# Nanobody designs against a rubrerythrin domain protein

The target was a rubrerythrin diiron-binding domain-containing protein from Eubacteriales.

Target sequence: MDNKKGLVITNRDRVLRAWQNSTELVRDYQAYAHEIDDKELASLFAQYAEDEAFHASKLLELLL

Starting nanobody, numbered sequentially rather than by an antibody scheme: QVQLVESGGGLVQAGGSLRLSCAASGFTLGDYHAAWFRRAPGKEREFVAWIEAGYGLTFYTDSVKGRFTISRDHAKNTVSLQMNSLRPEDTAVYYCAILNYETQDSYWGQGTRVTVSA

This is the structural model for those sequences.
């Protein structure tokens, strides 16, 4: 197969993108958990924020 | 010459407080993303806390949430970790790390030891 003549997406690029997306989600989920009146739904987003923060921390370790 | 130097570690009794500092020399921390990691004796290094550049989003590993606060001081060119209600399981060498979002360069400090006695 012919090699690409442009930019090649690296595994580090994939990890960086995933990390950025995860940190954005942590921000959103934390905000939703704080703002939402429905206690069960707010609790779900609080838990999702914690899960996503864990993912972000593992991805950050790969970038560092 | 680029360096990160952690300070503020020491021996403290359970329930006590410490404030760790991570100072940059040879460059301006500016809006770099910053994190604290720790390594307990015989264990793998683990994430503790993160502070985002720009908007300043913070998040923490579960075991420290509500007890630790990460912050930055632009005037002193530092990132700090305020550690309250310390427990023996917080005993570790604490490392500061930063990531430049444009160049993707990362830098680590040498670590500062924290010992929490029962």
């Amino acid at each position: 197969m012919d090699n690409k003549k442009g930019l090649v997406i690296t595994n580090r690029d994939r990890v960086l993108r995933a990390w950025q997306n995860s940190t954005e989600l942590v921000r959103d989920y934390q905000a939703y958990a704080h703002e939402i009146d429905d206690k069960e739904l707010a609790s779900l987003f609080a838990q999702y924020a914690e899960d996503e923060a864990f993912h972000a921390s593992k991805l950050l370790e790969l970038l560092l | 010459q680029v360096q990160l130097v952690e300070s503020g570690g020491g021996l403290v009794q359970a329930g006590g407080s410490l404030r760790l500092s991570c100072a940059a020399s040879g460059f301006t921390l500016g809006d770099y993303h910053a994190a604290w990691f720790r390594r307990a004796p015989g264990k793998e290094r683990e994430f503790v806390a993160w502070i985002e550049a720009g908007y300043g989003l913070t998040f923490y590993t579960d075991s420290v949430k509500g007890r630790f606060t990460i912050s930055r001081d632009h005037a002193k060119n530092t990132v700090s970790l305020q550690m309250n209600s310390l427990r023996p399981e917080d005993t570790a060498v604490y490392y500061c790390a930063i990531l430049n979002y444009e160049t993707q360069d990362s830098y680590w400090g040498q670590g500062t030891r924290v010992t929490v006695s029962a």

All structures and outcomes were computed, and none was confirmed by experiment.

## Design 1: Ser106Gln

Ser106Gln lengthened a polar side chain in CDR3 of the starting nanobody, the initial reference, which could not be placed reliably on the target. The predictions read as a loss for binding. The new design had no dependable pose either, so no contacts explained the decline, and Ser106 stayed.

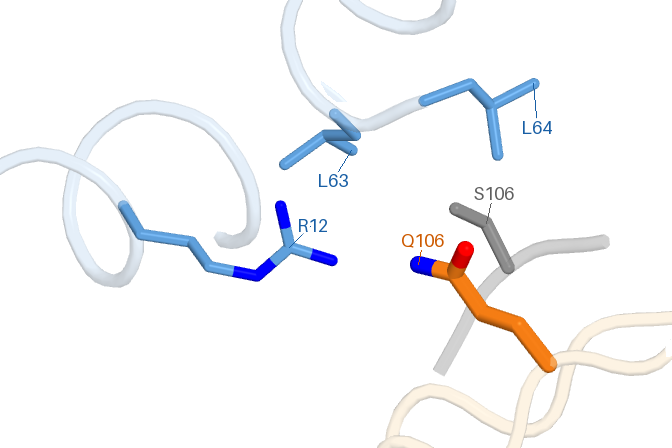
Ser106Gln, with the old side chain in gray, the new one in orange and target Arg12, Leu63 and Leu64 in blue. Here and below, any dashes link polar atoms that lie close in one sampled model; the description keeps to bonds found in a majority of the models.

## Design 2: Gln104Arg

Gln104Arg put a positive charge in CDR3, in place of a neutral amide whose contacts could not be assigned. Against the reference, predicted binding was roughly equivalent. The pose remained uncertain, so the comparison said little about which chemistry suited this position. Gln104 was retained.

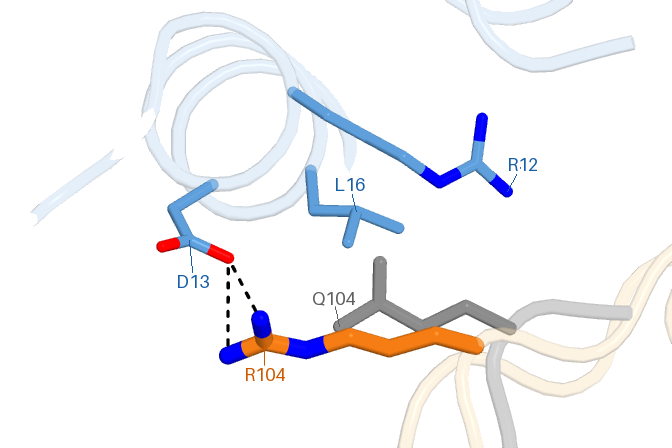
Gln104Arg beside target Arg12, Asp13 and Leu16.

## Design 3: Tyr101Glu

Tyr101Glu exchanged an aromatic CDR3 residue, also without assignable contacts, for a flexible acidic one. By the predictions, it probably improved binding. A defined pose emerged, with Glu101 lying against target Trp19 and hydrogen bonding to target Gln20. Glutamate plausibly suited this helix because its methylene groups could rest on nonpolar surface while its carboxylate reached the glutamine amide. This design became the reference.

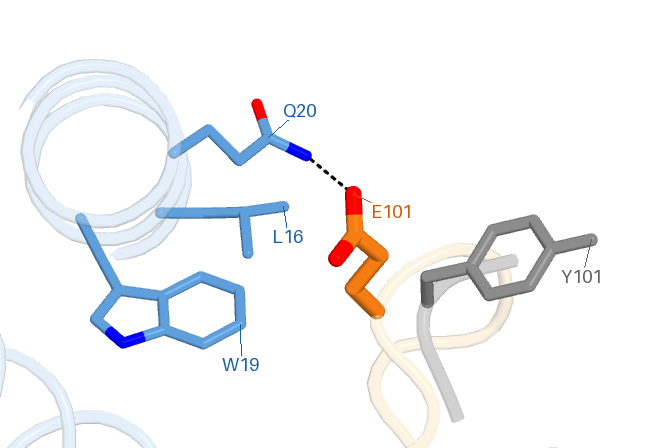
Tyr101Glu with target Leu16, Trp19 and Gln20.

## Design 4: Tyr55Gly

Tyr55Gly removed a CDR2 ring that had rested against target Arg27. In predicted binding, the design outperformed the reference. Gly55 made no lasting contact with the target, and binder Leu57 lost its contact with target Val26, so the contacts did not explain the gain. Glycine may have relieved crowding or allowed an easier backbone turn. The replacement was carried forward, making Tyr55Gly+Tyr101Glu the reference.

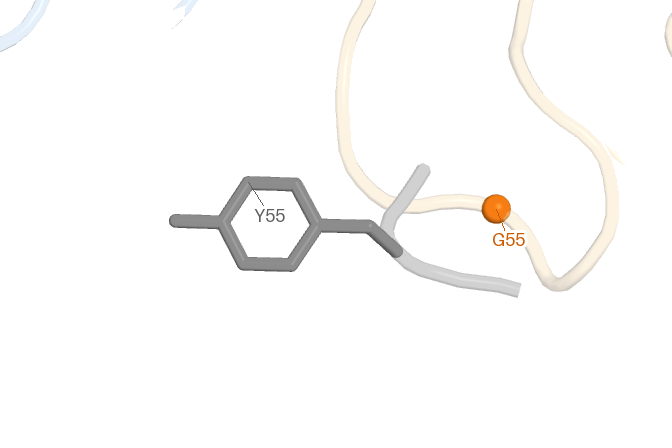
Tyr55Gly, with the old binder laid onto the new pose and no target residue near enough to draw.

## Design 5: Glu101Phe

Glu101Phe placed a nonpolar ring in CDR3, where glutamate had touched target Trp19 and Gln20 and hydrogen bonded to the latter. Its computed effect on binding was strongly unfavorable. Phe101 lay against target Leu16, Trp19 and Gln20, but its side chain could not make the hydrogen bond. The added nonpolar contact apparently did not compensate, consistent with the earlier preference for glutamate over tyrosine. Glu101 stayed.

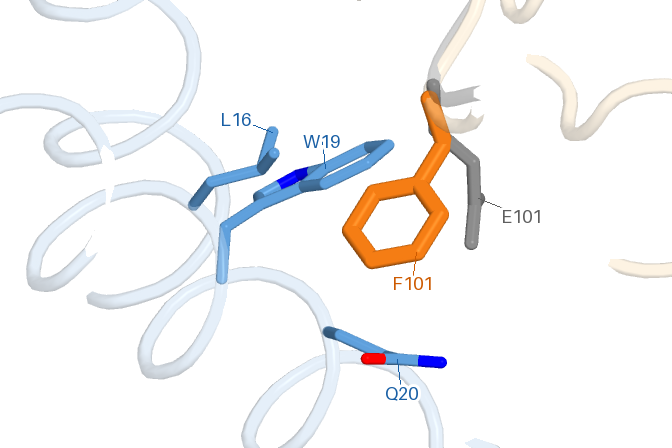
Glu101Phe alongside target Leu16, Trp19 and Gln20.

## Design 6: Leu57Glu

Leu57Glu introduced an acid in CDR2, where leucine had leaned on target Arg27. The model estimated that it greatly diminished binding. Glu57 still touched that arginine, but no salt bridge appeared despite the opposite charges. The position probably called for nonpolar packing, and a carboxylate there would pay to shed water without gaining a partner. The reference kept Leu57.

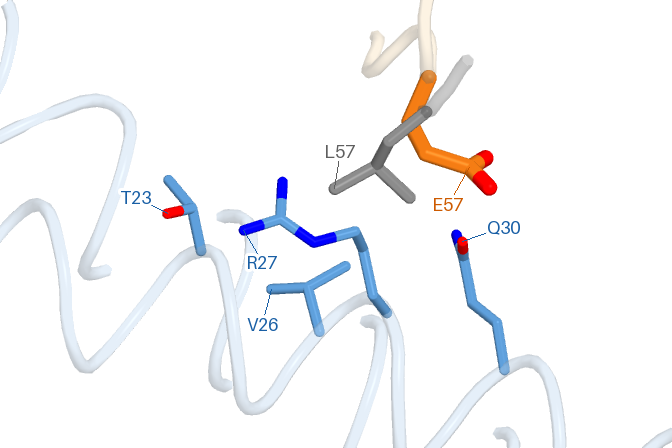
Leu57Glu near target Thr23, Val26, Arg27 and Gln30.

## Design 7: Ser106Val

Ser106Val put a branched, nonpolar side chain in place of the CDR3 serine that touched target Leu64. The prediction amounted to a loss for binding, and serine was kept.

Val106 preserved that contact, but others shifted. Binder Trp50 left target Trp19, and binder Leu57 traded target Arg27 for Val26. Binder Phe47 and Phe59 picked up target Glu61 and Phe54, respectively, while binder Asp62 moved away from the like-charged target Glu50. This mixture of gains and losses offered no clear cause.

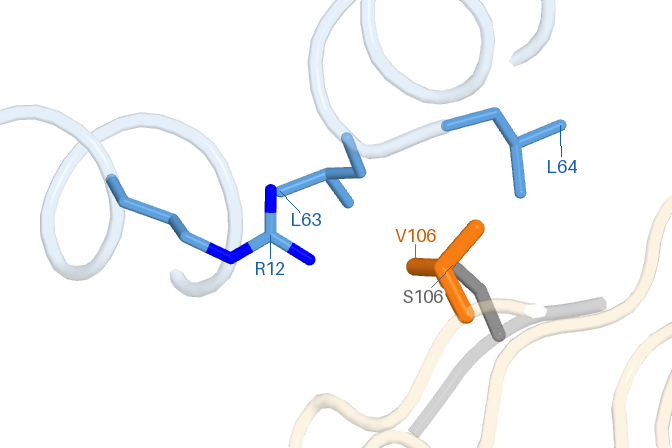
Ser106Val with target Arg12, Leu63 and Leu64.

## Design 8: His33Ile

His33Ile replaced a polar CDR1 ring, which had sat against target Trp19, with an aliphatic side chain. Compared with the reference, modelled binding was stronger.

Ile33 touched both Trp19 and Leu60 of the target. Binder Trp50 gained contact with target Ser57, and binder Leu57 with target Thr23 and Val26, although binder Leu99 lost target Trp19. Isoleucine likely fitted the hydrophobic patch better and let CDR2 settle closer. His33Ile+Tyr55Gly+Tyr101Glu became the reference.

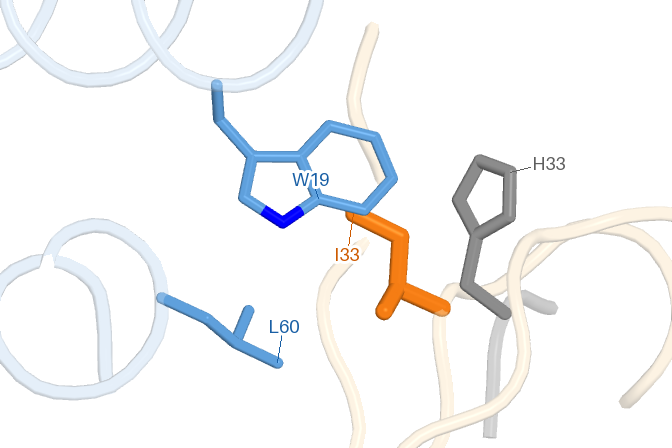
His33Ile beside target Trp19 and Leu60.

## Design 9: Ser106Val with Ile33 present

Ser106Val was tried again on the updated reference, in which the CDR3 serine only grazed target Arg12, Leu63 and Leu64. The predictions suggested that it probably made no difference to binding. Val106 rested on target Leu64, while binder Gln104 stopped packing against target Arg12. The two changes may have offset each other, and the cost of valine seemed to depend on the rest of the interface. Ser106 remained.

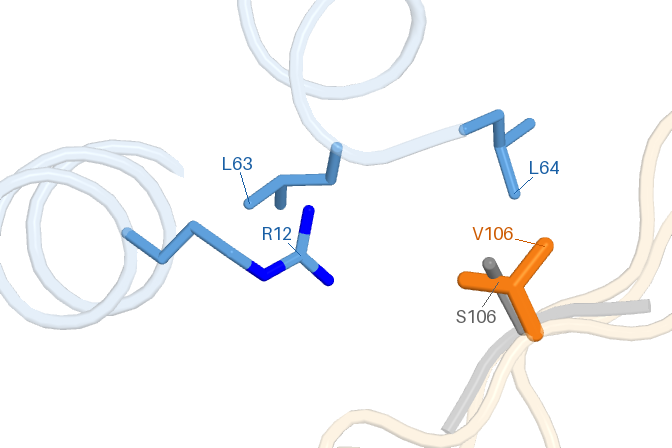
Ser106Val shown with target Arg12, Leu63 and Leu64.

## Design 10: Leu57Asn

Leu57Asn substituted a polar amide for the CDR2 leucine, which now spanned target Thr23, Val26 and Arg27. The design underperformed the reference in predicted binding by a wide margin and was set aside.

Asn57 only brushed target Arg27. Binder Ile33 lost target Leu60, and binder Phe59 exchanged target Ala53 and Phe54 for Val26. A new salt bridge joined binder Arg45 to target Glu61, but it apparently could not make up for the disrupted hydrophobic packing.

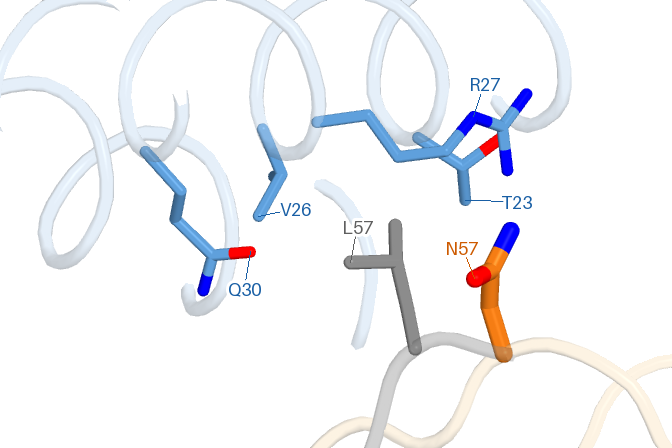
Leu57Asn with target Thr23, Val26, Arg27 and Gln30.

## Design 11: Glu102Lys

Glu102Lys reversed the charge of a CDR3 residue that had no persistent partner on the target. For computed binding, the call was neutral. Lys102 found no partner either, which suggested that the side chain faced solvent, where either charge could be accommodated. The replacement was not carried forward.

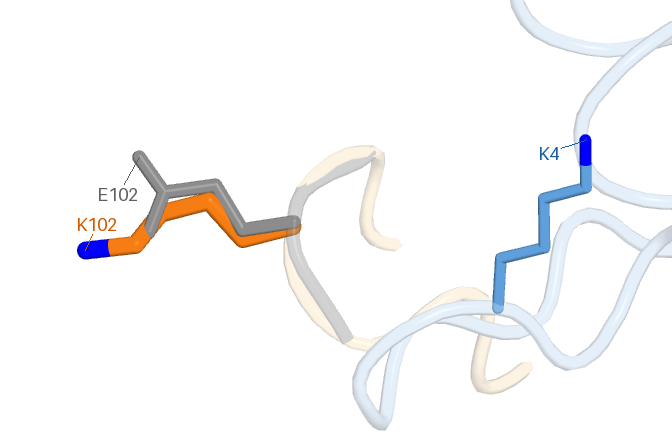
Glu102Lys shown with target Lys4.

## Design 12: Leu57Val

Leu57Val shortened the CDR2 side chain lying across target Thr23, Val26 and Arg27 while keeping it hydrophobic. The model estimated a large drop in binding. Of those target residues, Val57 reached only Arg27. Nonpolar character alone therefore seemed insufficient: valine, one carbon smaller and branched next to the backbone, probably lacked the reach to cover the patch. Leu57 was retained.

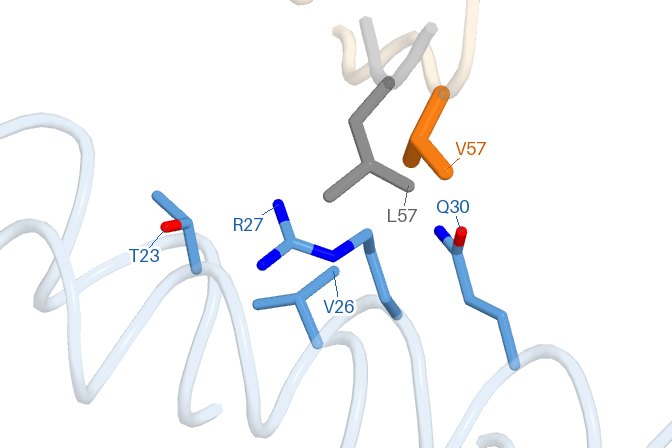
Leu57Val beside target Thr23, Val26, Arg27 and Gln30.

## Design 13: Glu101Asp

Glu101Asp took one methylene from the CDR3 acid that touched target Leu16 and hydrogen bonded to target Gln20. According to the predictions, it probably impaired binding severely.

Asp101 kept the leucine contact but lost the hydrogen bond. Binder Trp50 and Phe59 also stopped packing against target Ser57, and binder Leu57 against target Val26. Since the charge was unchanged, glutamate's advantage likely lay in being long enough to reach the amide. Glu101 stayed in the reference.

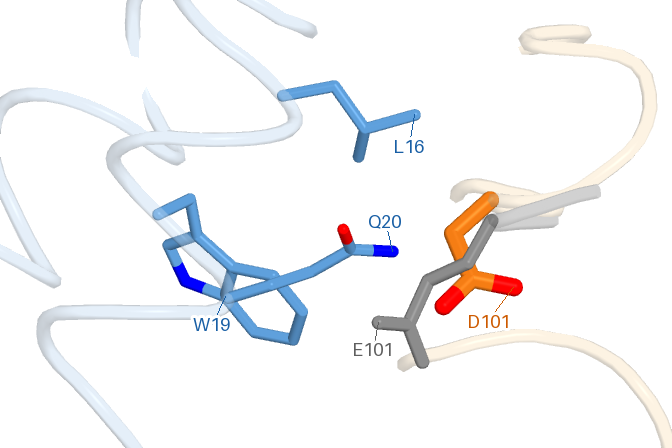
Glu101Asp near target Leu16, Trp19 and Gln20.

## Design 14: Leu57Gly

Leu57Gly removed the CDR2 side chain that covered target Thr23, Val26 and Arg27. Relative to the reference, predicted binding was far weaker, and the design was dropped.

Gly57 held no stable contact, and binder Phe59 took up target Thr23 and Val26 at the expense of target Ala53. Binder Ile33 and Trp50 lost their packing against target Leu60 and Ser57, respectively. The phenylalanine appeared to shift into the vacancy, perhaps unsettling the neighboring interface.

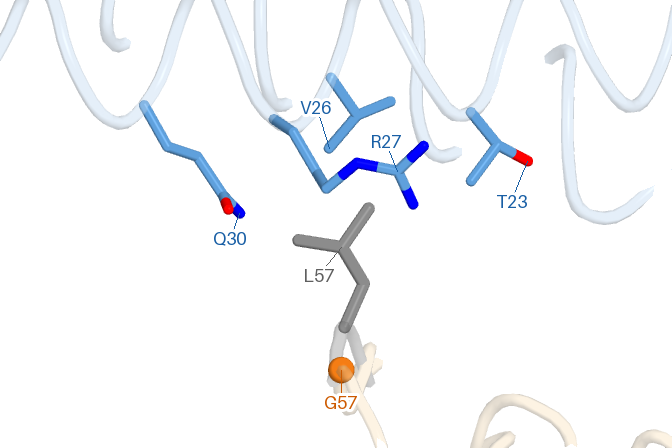
Leu57Gly alongside target Thr23, Val26, Arg27 and Gln30.

## Design 15: Thr103Tyr

Thr103Tyr placed a large aromatic residue in CDR3, where threonine had made no sustained contact with the target. As modelled, it probably left binding unchanged. Tyr103 did not engage the target either, so the extra bulk presumably lay outside the interface. Thr103 was kept.

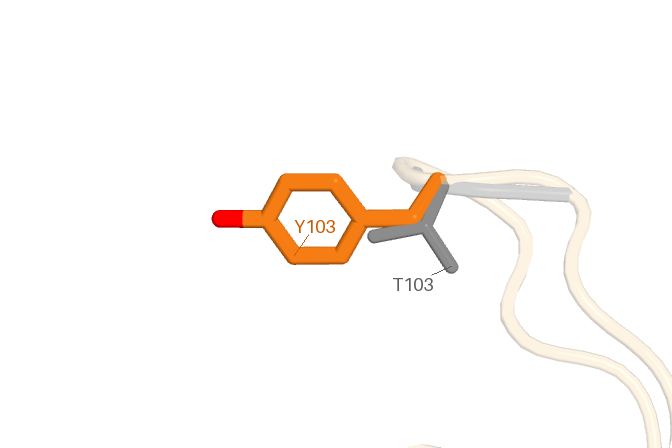
Thr103Tyr, with no target residue close enough to draw.

## Design 16: Glu102Asp

Glu102Asp shortened a CDR3 acid that had no regular contact with the target. The design roughly matched the reference in predicted binding and was not adopted. Asp102 was equally unengaged. The same shortening had been costly at binder position 101, which suggested that length mattered where the carboxylate had a partner to reach.

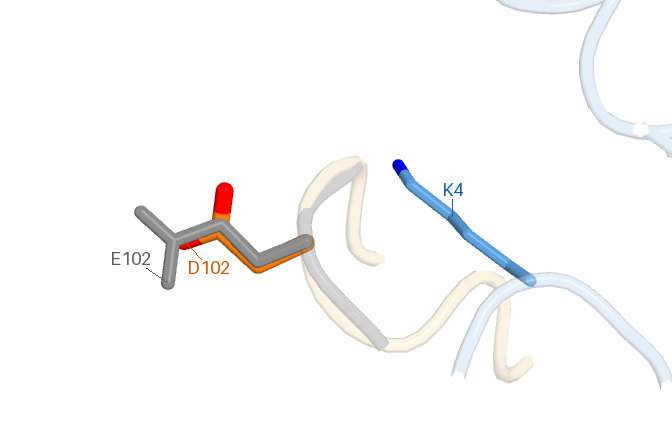
Glu102Asp shown with target Lys4.

## Design 17: Ile98Tyr

Ile98Tyr introduced an aromatic ring near the start of CDR3, where isoleucine had only skimmed target Leu64. Its predicted effect on binding was neutral. Tyr98 made the same glancing contact, and binder Gln104 lost a hydrogen bond to target Arg12. The position seemed peripheral, and that bond may have contributed little by itself. Ile98 remained.

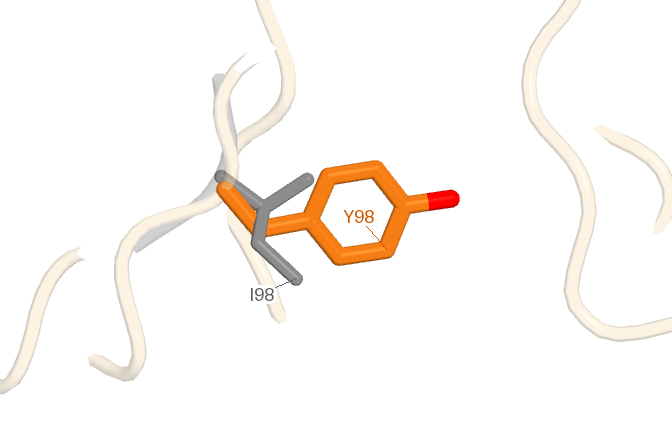
Ile98Tyr, with no target residue within drawing range.

## Design 18: Ile33Tyr

Ile33Tyr put a phenol ring in CDR1, where isoleucine had bridged target Trp19 and Leu60. The model estimated that binding fell sharply, and Ile33 was retained.

Tyr33 touched only target Trp19. Binder Leu99 regained that tryptophan, while binder Glu101 lost target Leu16. The arrangement resembled the one with histidine, suggesting that a flat ring could meet the tryptophan but could not also fit against the target's Leu60.

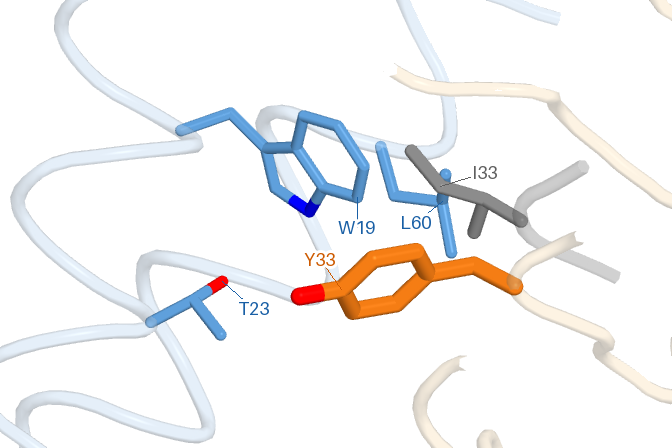
Ile33Tyr with target Trp19, Thr23 and Leu60.

## His33Ile+Tyr55Gly+Tyr101Glu

The best design overall was design 8, which carried His33Ile+Tyr55Gly+Tyr101Glu. Its predicted binding was far better than that of the starting nanobody, although its interface was modelled with only moderate confidence.

Final sequence: QVQLVESGGGLVQAGGSLRLSCAASGFTLGDYIAAWFRRAPGKEREFVAWIEAGGGLTFYTDSVKGRFTISRDHAKNTVSLQMNSLRPEDTAVYYCAILNEETQDSYWGQGTRVTVSA

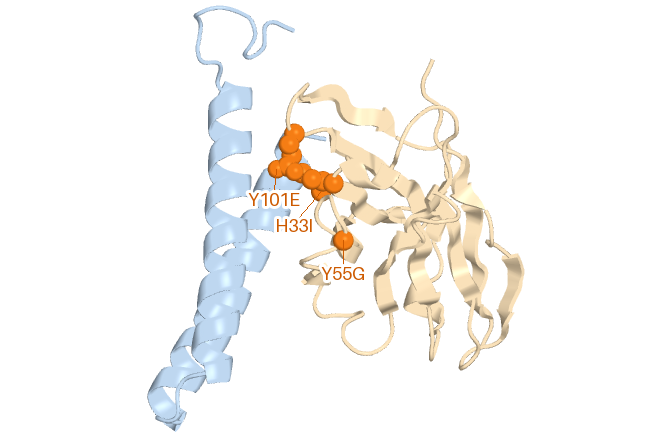
The whole final complex, with the target in pale blue, the binder in pale orange and the side chains that differ from the start as orange spheres.

## What the predictions favored

On this largely helical surface, the predictions favored closely fitted side chains at three binder positions. Position 33 did best with isoleucine, which joined target Trp19 and Leu60. Position 57 needed the nonpolar reach of leucine across target Thr23, Val26 and Arg27. Position 101 did best with glutamate, long enough to hydrogen bond to target Gln20. Glycine was also preferred to tyrosine at binder position 55, for reasons the contacts left open.

Other binder residues shared the modelled interface but were never varied. Trp50 lay against target Trp19, Thr23, Ala56, Ser57 and Leu60 and hydrogen bonded to the serine. Binder Phe37, Phe47, Phe59, Ala97, Leu99 and Trp108 lined the target's C-terminal stretch from Ala53 to Leu64. Binder Glu52 and Lys65 formed salt bridges with target Arg27 and Glu50, respectively. Binder Gln104, which hydrogen bonded to target Arg12 and Asp13, was varied only before a pose emerged, so its importance was also unsettled.

The replacements tried at binder positions 98, 102 and 103 were tolerated without predicted benefit, and neither glutamine nor valine improved on Ser106. The predictions argued most clearly against aromatic rings at 33 or 101, a shorter acid at 101, and a smaller, polar or acidic residue at 57. Even the conservative Leu57Val and Glu101Asp carried large predicted losses, so length and shape appeared to matter as much as chemical class.